Side-chain edits in a minibinder for an Asp23/Gls24 family protein

The target is an Asp23/Gls24 family envelope stress response protein from Coprothermobacter.

Target sequence: MKIRIKAKAIAQYLSKVIKSCYGITSVPKSSLKDYASGLVGLYAYDEGVLVRIKDNVVYATVHVVVDPLSPIAAIVKNLRESLDYAFKKLLIKDYEVDVKIHVAKERA

Starting binder sequence: SEEEIEEKVEKLAEKAEELYDKNKEEYIGISEILLNEDEDEDEDEDGEWYTYNVGNDFREEYEGMSDREIFLKIFRHLLRIFLQ

Structure prediction before any mutation:
């Protein structure tokens, strides 16, 4: 007997994790102007988490928006640590995470 | 609250126990149990699945427990994560 979970459920969980990380900003998508503001690739739920699974290995691509005046390196380090812990909580041992950082712009 | 989450976990785990004991399924899905509660869109592609091979992956951590006990422990753990 085996347990299984959908890639979509993993993506939803990771989206919740990144929302709780300090310094992570998401911009609601409402127009092409908002797209130019930095939330490229977040169509499904505005958080930009894409999960693929191949040979029972989880490949997660995470898109986040950060303020240009924030301590971006520290934010990214904390984000990566939070994602590693998230996979540990899910009892998933075989995973890879690719983090894409977008810097928020004030103007379109 | 923690009490509300635990009540939901036990209710959903009861369904998993029934499916396990019937032994008609090779897989029991967390996402499927949770989606019936919250999701109304159904033609989502069944995408990819991550599979936990409970008997192989967790036996060392839970030495002395039966396969059934390990399965239910892992299933409850995952339910708690997704219900928070």
């Amino acid at each position: 007997m085996k347990i299984r979970i959908k890639a979509k459920a993993i993506a939803q969980y990771l989206s919740k994790v990144i929302k709780s990380c300090y310094g992570i900003t998401s911009v609601p998508k409402s127009s092409l102007k908002d797209y130019a503001s930095g939330l490229v690739g977040l169509y499904a739920y505005d958080e930009g988490v894409l999960v693929r699974i191949k040979d029972n290995v989880v490949y997660a691509t995470v898109h986040v928006v950060v303020d240009p005046l924030s301590p971006i390196a520290a934010i990214v380090k904390n984000l990566r640590e939070s994602l590693d812990y998230a996979f540990k909580k899910l009892l998933i041992k075989d995973y890879e995470v690719d983090v894409k950082i977008h810097v928020a712009k004030e103007r379109a | 609250s923690e009490e509300e989450i635990e009540e939901k976990v036990e209710k959903l785990a009861e369904k998993a126990e029934e499916l396990y004991d019937k032994n008609k399924e090779e897989y029991i899905g967390i996402s499927e149990i949770l989606l019936n509660e919250d999701e109304d869109e159904d033609e989502d592609e069944d995408g990819e699945w991550y599979t936990y091979n409970v008997g192989n992956d967790f036996r060392e951590e839970y030495e002395g427990m039966s396969d059934r006990e390990i399965f239910l422990k892992i299933f409850r753990h995952l339910l708690r994560i997704f219900l928070q």

All structures and binding effects here are computed rather than measured, and may be mistaken.

Step 1. Changing the binder's glycine 29 to asparagine and isoleucine 30 to leucine has no clear predicted effect on binding. Asn29, in the first strand, rests against target Arg4, which glycine only grazes. Leu30, in the second helix, keeps isoleucine's packing on target Ile3 and Ile5 and its backbone hydrogen bond to Arg4, as suits a similar hydrophobic residue. Binder Glu32 loses its salt bridge to Arg4. The starting design remains the baseline.

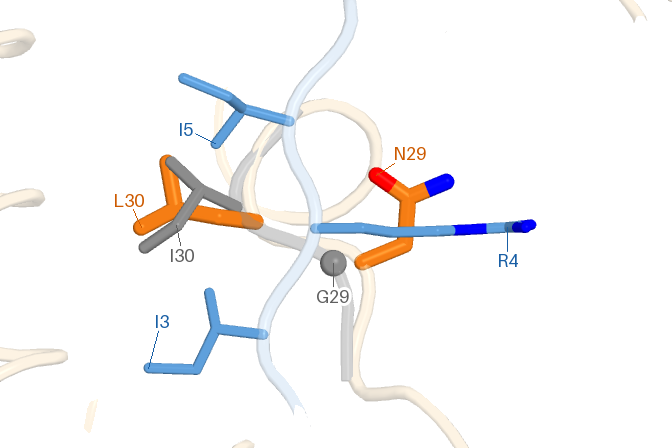
Glycine 29 to asparagine and isoleucine 30 to leucine near target Ile3, Arg4 and Ile5, with old side chains gray, new ones orange and target residues blue. Each close-up shows one of several predicted models, with close polar atoms joined by dashes; the text goes by what most predictions agree on, which may be fewer bonds.

Step 2. With phenylalanine 58 to tyrosine included, the binder is expected to track the baseline closely. In the third helix, Phe58 lies against target Leu91, whereas Tyr58, with its added hydroxyl, hydrogen-bonds to that residue's backbone and leans on target Lys93. Binder Tyr50 and Glu61 also form polar contacts with Lys93. These may only repay the cost of shedding water, and the edit is dropped.

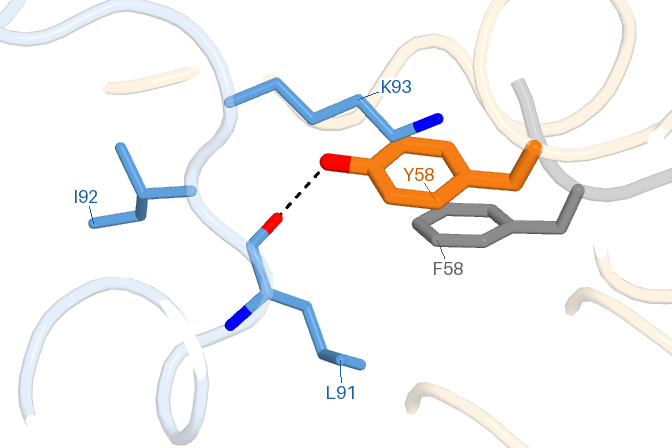
Phenylalanine 58 to tyrosine beside target Leu91, Ile92 and Lys93.

Step 3. With tyrosine 20 to threonine and isoleucine 74 to phenylalanine, the modelled binder appears to hold the target less tightly. Tyr20, in the first helix, covers target Met1, but the shorter threonine makes no lasting contact, and binder Ile28 also leaves Met1. In the fourth helix, Phe74 keeps isoleucine's contact with target Leu91 but loses Ile3. Either loss of hydrophobic packing could be responsible, and neither edit is kept.

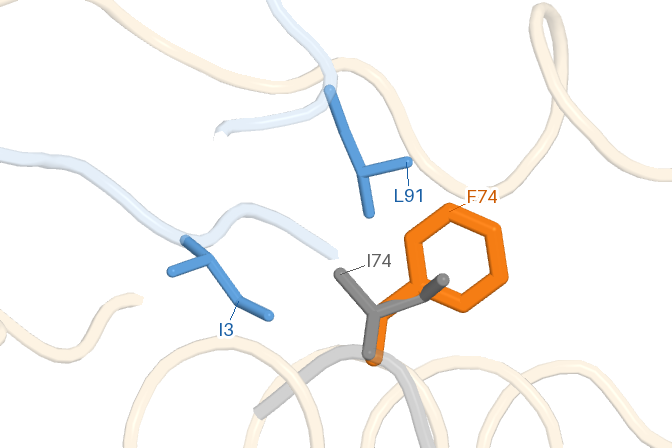
Isoleucine 74 to phenylalanine with target Ile3 and Leu91.

Step 4. The variant carrying histidine 77 to alanine and leucine 78 to tyrosine has a much looser predicted grip than the baseline. Both positions lie in the fourth helix. Alanine gives up histidine's hydrogen bond to the backbone of target Lys89 and its packing on Leu91. Tyr78 retains leucine's contact with target Leu90, bonds to its backbone and reaches Ile5. A large polar ring may fit poorly among these aliphatic residues, although the edits cannot be separated. Both are discarded.

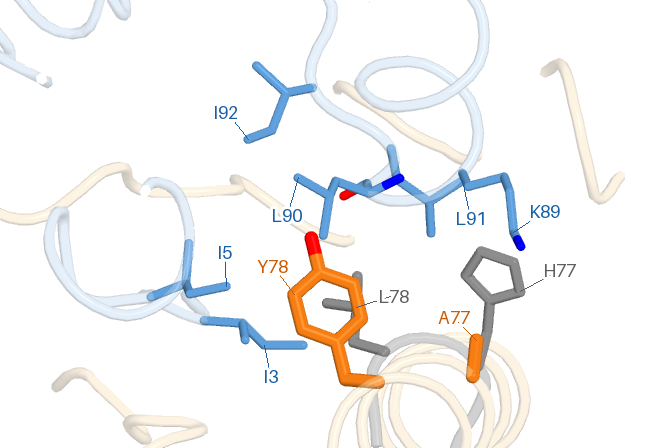
Histidine 77 to alanine and leucine 78 to tyrosine among target Ile3, Ile5 and Lys89 through Ile92.

Step 5. After glutamate 48 to arginine and histidine 77 to serine, the binder is predicted to bind as before. In the loop preceding the second strand, Arg48 keeps the backbone bond to target Ala7 but trades glutamate's contacts with Arg52 and Ile53 for a bond to the Gly41 backbone. Ser77 loses the bond to target Lys89 and only brushes Leu91. Histidine thus seems dispensable, which points toward Tyr78 in step 4, unless Arg48 compensates here. The baseline stands.

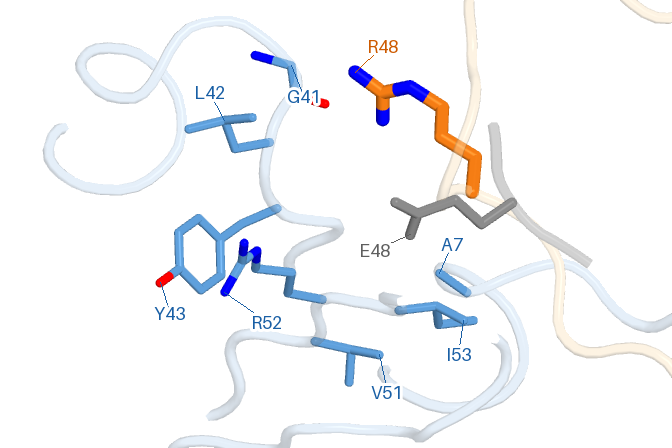
Glutamate 48 to arginine near target Ala7, Gly41, Arg52 and Ile53.

Step 6. Valine 54 to methionine is computed to be neutral for binding. At the start of the third helix, either side chain sits against target Ile3. The longer, more flexible methionine finds no additional partner, suggesting that extra hydrophobic reach is of little use here. Valine stays.

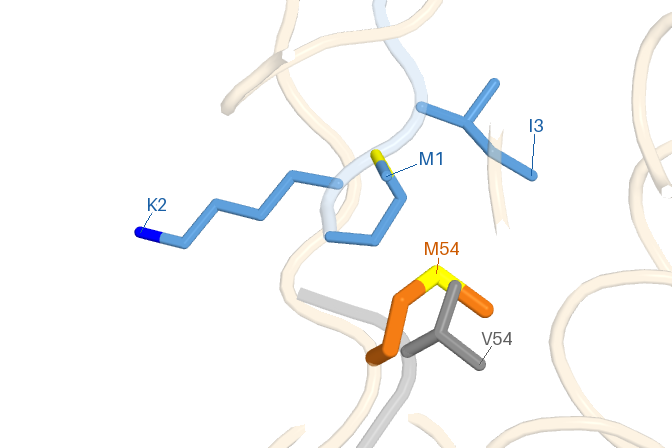
Valine 54 to methionine beside target Met1, Lys2 and Ile3.

Step 7. A binder that includes asparagine 53 to proline is expected to perform much like the baseline. Asn53, in the loop after the second strand, only skims target Lys2, and proline has no persistent partner. Binder Tyr50 gains packing on target Ile5, while binder Ile30 loses Ile5 and Val54 loses target Ile3. These shifts may offset one another, and the edit is set aside.

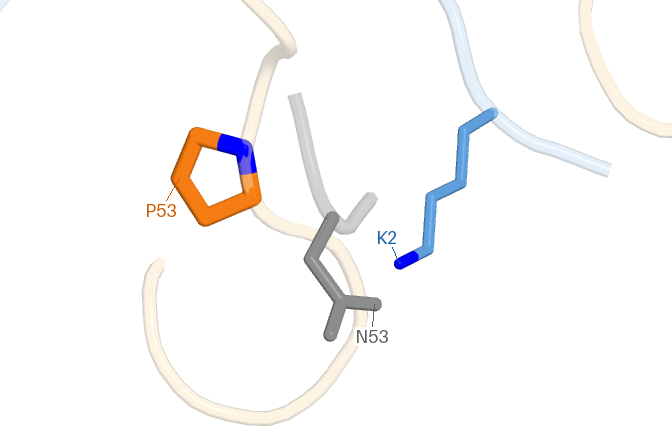
Asparagine 53 to proline near target Lys2.

Step 8. With tryptophan 49 to tyrosine and tyrosine 52 to isoleucine, both in the second strand, the binder appears in the prediction to bind more tightly. Tyr49 preserves tryptophan's packing on target Arg4, Ile5 and Lys6. Ile52 keeps the backbone bond to target Ile3 but surrenders tyrosine's packing on Ile3, Ile5, Leu91 and Ile92 and its bond to the Leu90 backbone. Binder Tyr50 now bonds to the backbone of target Lys93, and binder Asn53 and Phe71 meet target Lys2. With so much lost, the contacts do not explain the gain. Isoleucine's preference for strands may help, but neither edit is isolated. Both enter the new baseline.

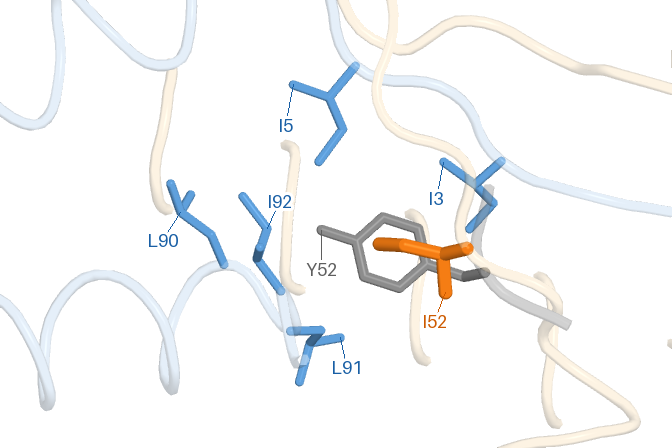
Tyrosine 52 to isoleucine among target Ile3, Ile5, Leu90, Leu91 and Ile92.

Step 9. The isoleucine 30 to aspartate variant has a looser computed hold on the target. Ile30 touches target Ile3 and pairs with the backbone of Arg4, whereas aspartate sustains neither interaction. Binder Glu26 also loses its backbone bond and salt bridge to target Lys2, and binder Ile28 slips off target Met1. A carboxylate is costly to bury beside hydrophobic residues, which plausibly disturbs the pairing along this stretch. Isoleucine is retained.

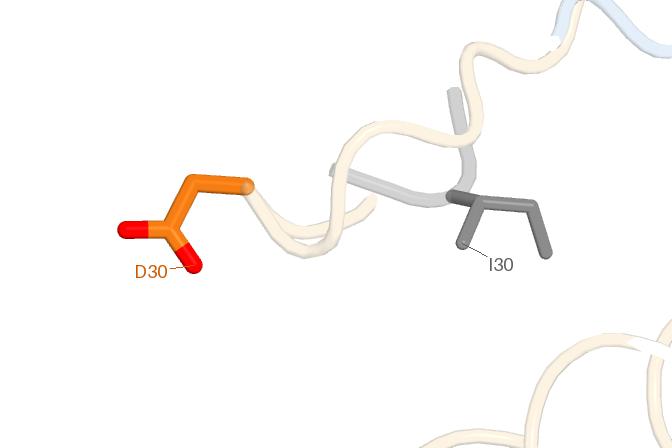
Isoleucine 30 to aspartate, with the old binder overlaid on the new pose and no target residue near enough to draw.

Step 10. After glutamate 26 to valine and serine 31 to alanine, predicted binding is looser. In the loop before the first strand, Val26 cannot form glutamate's salt bridge to target Lys2, and its backbone now bonds to Arg4 as well as Lys2. Ala31 abandons serine's contact with target Lys6 and just grazes Gln12. Binder Ile28 leaves target Met1 and Lys2 and pairs with Lys6, suggesting that the strand has slid along the target. Either edit could cause this, and the baseline is unchanged.

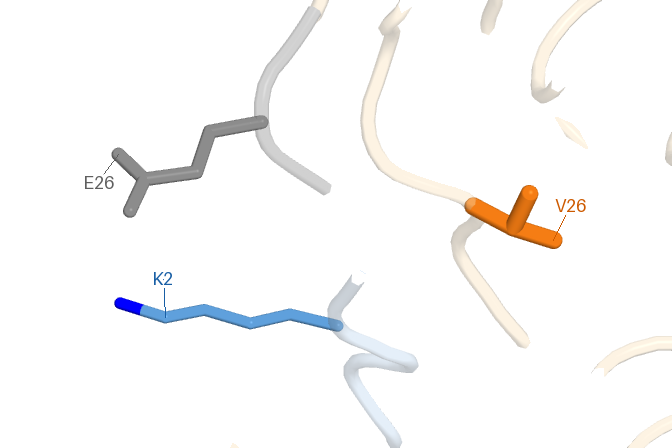
Glutamate 26 to valine near target Lys2, with the old binder overlaid on the new pose.

Step 11. Changing glutamate 48 to glycine and isoleucine 81 to valine is predicted to favor binding. In this baseline, Glu48 holds target Ala7 through its backbone alone, a bond that glycine preserves. Val81, in the fourth helix, stays against target Tyr13 and Lys89 but no longer reaches Leu90, and binder Tyr49 loses target Ile5. The contacts offer no explanation, though glycine might let the loop turn with less strain. The edits are carried forward together.

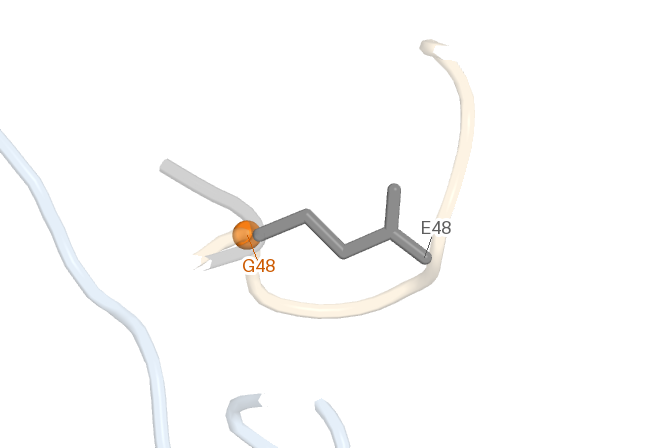
Glutamate 48 to glycine, with no target residue near enough to draw.

Step 12. As long as isoleucine 28 to tyrosine is included, the binder is expected to fall far short of the baseline. Tyr28, in the first strand, keeps the backbone bonds to target Lys2 and Arg4 but loses isoleucine's packing on Met1. Binder Phe71 also loses target Lys2, and new contacts elsewhere do not compensate. This single edit suggests that the site needs a compact hydrophobic side chain and accommodates a bulky ring poorly. It is rejected.

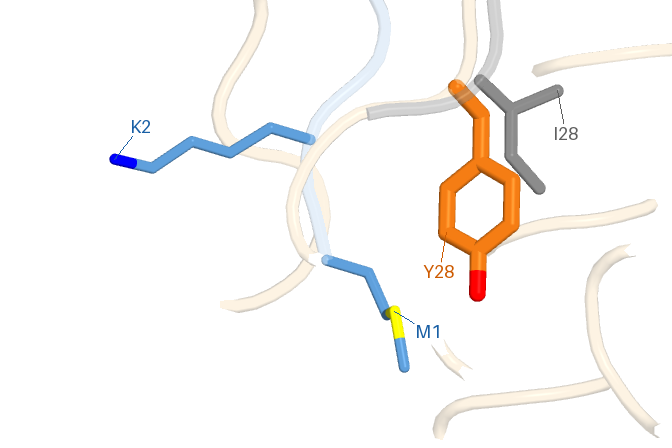
Isoleucine 28 to tyrosine beside target Met1 and Lys2.

Step 13. With valine 54 to proline, the modelled binder appears to bind more tightly. Proline lies against target Ile3 just as valine does, and the backbone of binder Gln84, at the chain's end, gains a hydrogen bond to target Lys16. Since methionine also touches Ile3 without benefit, the advantage may be conformational: proline suits the first turn of a helix and could steady the third helix. This variant becomes the baseline.

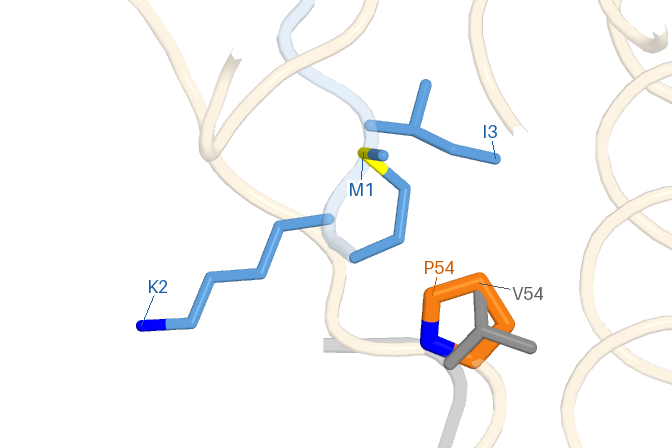
Valine 54 to proline beside target Met1, Lys2 and Ile3.

Step 14. The variant with isoleucine 28 to leucine and tyrosine 49 to leucine has a weaker predicted grip than before. Leu49 still meets target Arg4 and Lys6, though without a flat ring to lay along their side chains. Leu28 maintains the backbone bonds to target Lys2 and Arg4 but, like Tyr28, loses Met1. That parallel suggests isoleucine's shape matters, although Leu49 may share the cost. Neither edit is adopted.

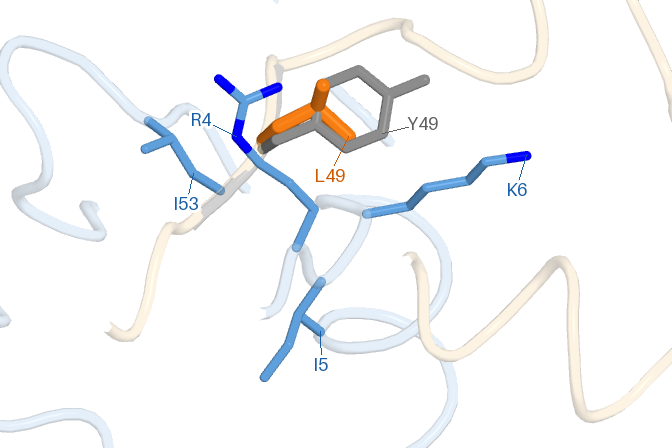
Tyrosine 49 to leucine near target Arg4, Ile5, Lys6 and Ile53.

Step 15. After phenylalanine 58 to arginine and leucine 78 to asparagine, the binder is predicted to bind more loosely. Arg58 loses phenylalanine's contact with target Leu91 and finds no stable replacement. Leu78 in this baseline nestles among target Ile3, Ile5, Leu90 and Leu91, a patch that asparagine only skims. Binder Pro54 and Ile74 also lose packing there. Both edits put polar groups at a hydrophobic surface, so either could be responsible, and both are dropped.

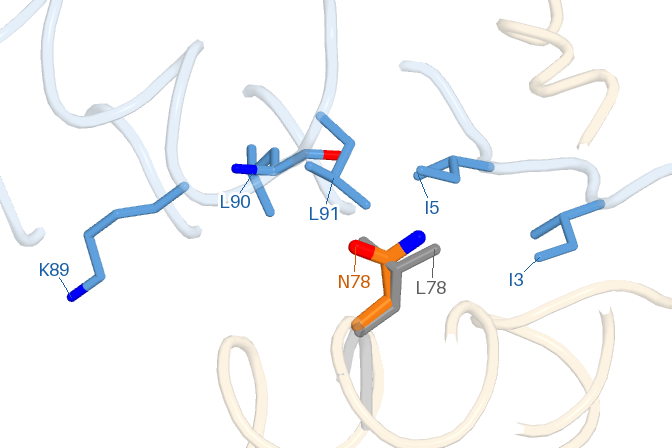
Leucine 78 to asparagine among target Ile3, Ile5, Lys89, Leu90 and Leu91.

Step 16. Changing glutamate 26 to lysine and isoleucine 30 to valine has little computed effect. Lys26 keeps the backbone bond to target Lys2 despite the reversed charge. Val30 loses its packing on target Ile3 but, unlike aspartate, preserves the backbone bond to Arg4. Binder Glu32 gains a contact with target Lys6, and Glu37 forms a salt bridge to it. Intact backbone pairing may explain the tolerance. The baseline is kept.

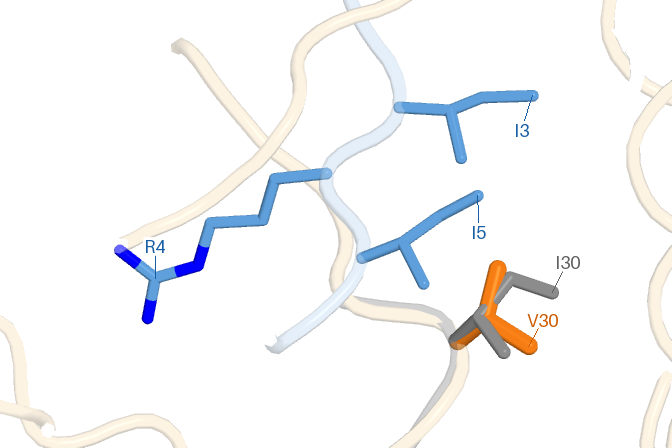
Isoleucine 30 to valine beside target Ile3, Arg4 and Ile5.

The best design is that of step 13, combining glutamate 48 to glycine, tryptophan 49 to tyrosine, tyrosine 52 to isoleucine, valine 54 to proline and isoleucine 81 to valine. It is predicted to bind far better than the starting design, with a confidently modelled interface.

Final binder sequence: SEEEIEEKVEKLAEKAEELYDKNKEEYIGISEILLNEDEDEDEDEDGGYYTINPGNDFREEYEGMSDREIFLKIFRHLLRVFLQ

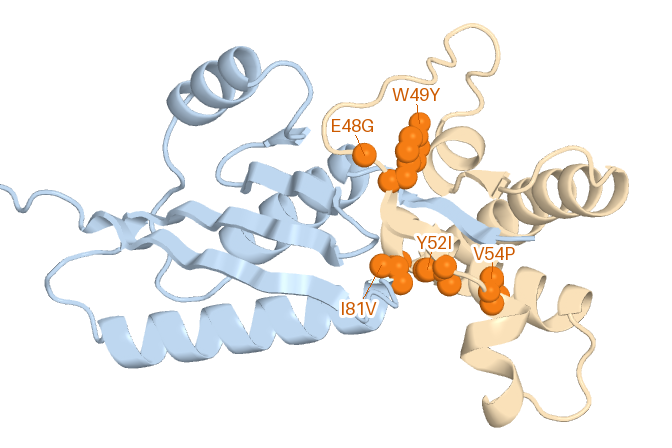
The final complex, with the target pale blue, the binder pale orange and side chains that differ from the start as orange spheres.

The predictions favor a binder that pairs with the target's backbone from Lys2 to Ala7, using binder positions 26, 28 and 30 and positions 48, 50 and 52. They favor isoleucine at 28, since every variant that loses its contact with target Met1 fares worse, and an aliphatic residue at 30. Binder Tyr20 and Phe71 also cover Met1, while Phe58, Ile74, Leu78 and Phe82 supply hydrophobic packing across target Ile3, Ile5, Leu90 and Leu91, with tyrosine tolerated at 58. Proline is favored at binder position 54, while Tyr49 with Ile52, and Gly48 with Val81, are supported only as pairs.

The predictions argue against aspartate at binder position 30 and tyrosine at 28. Less certainly, because these come from paired edits, they disfavor tyrosine or asparagine at 78, arginine at 58, and changes that strip packing from 20 or 74. Added salt bridges bring no clear predicted benefit, so this target seems to reward intact strand pairing and well-fitted hydrophobic side chains above extra contacts.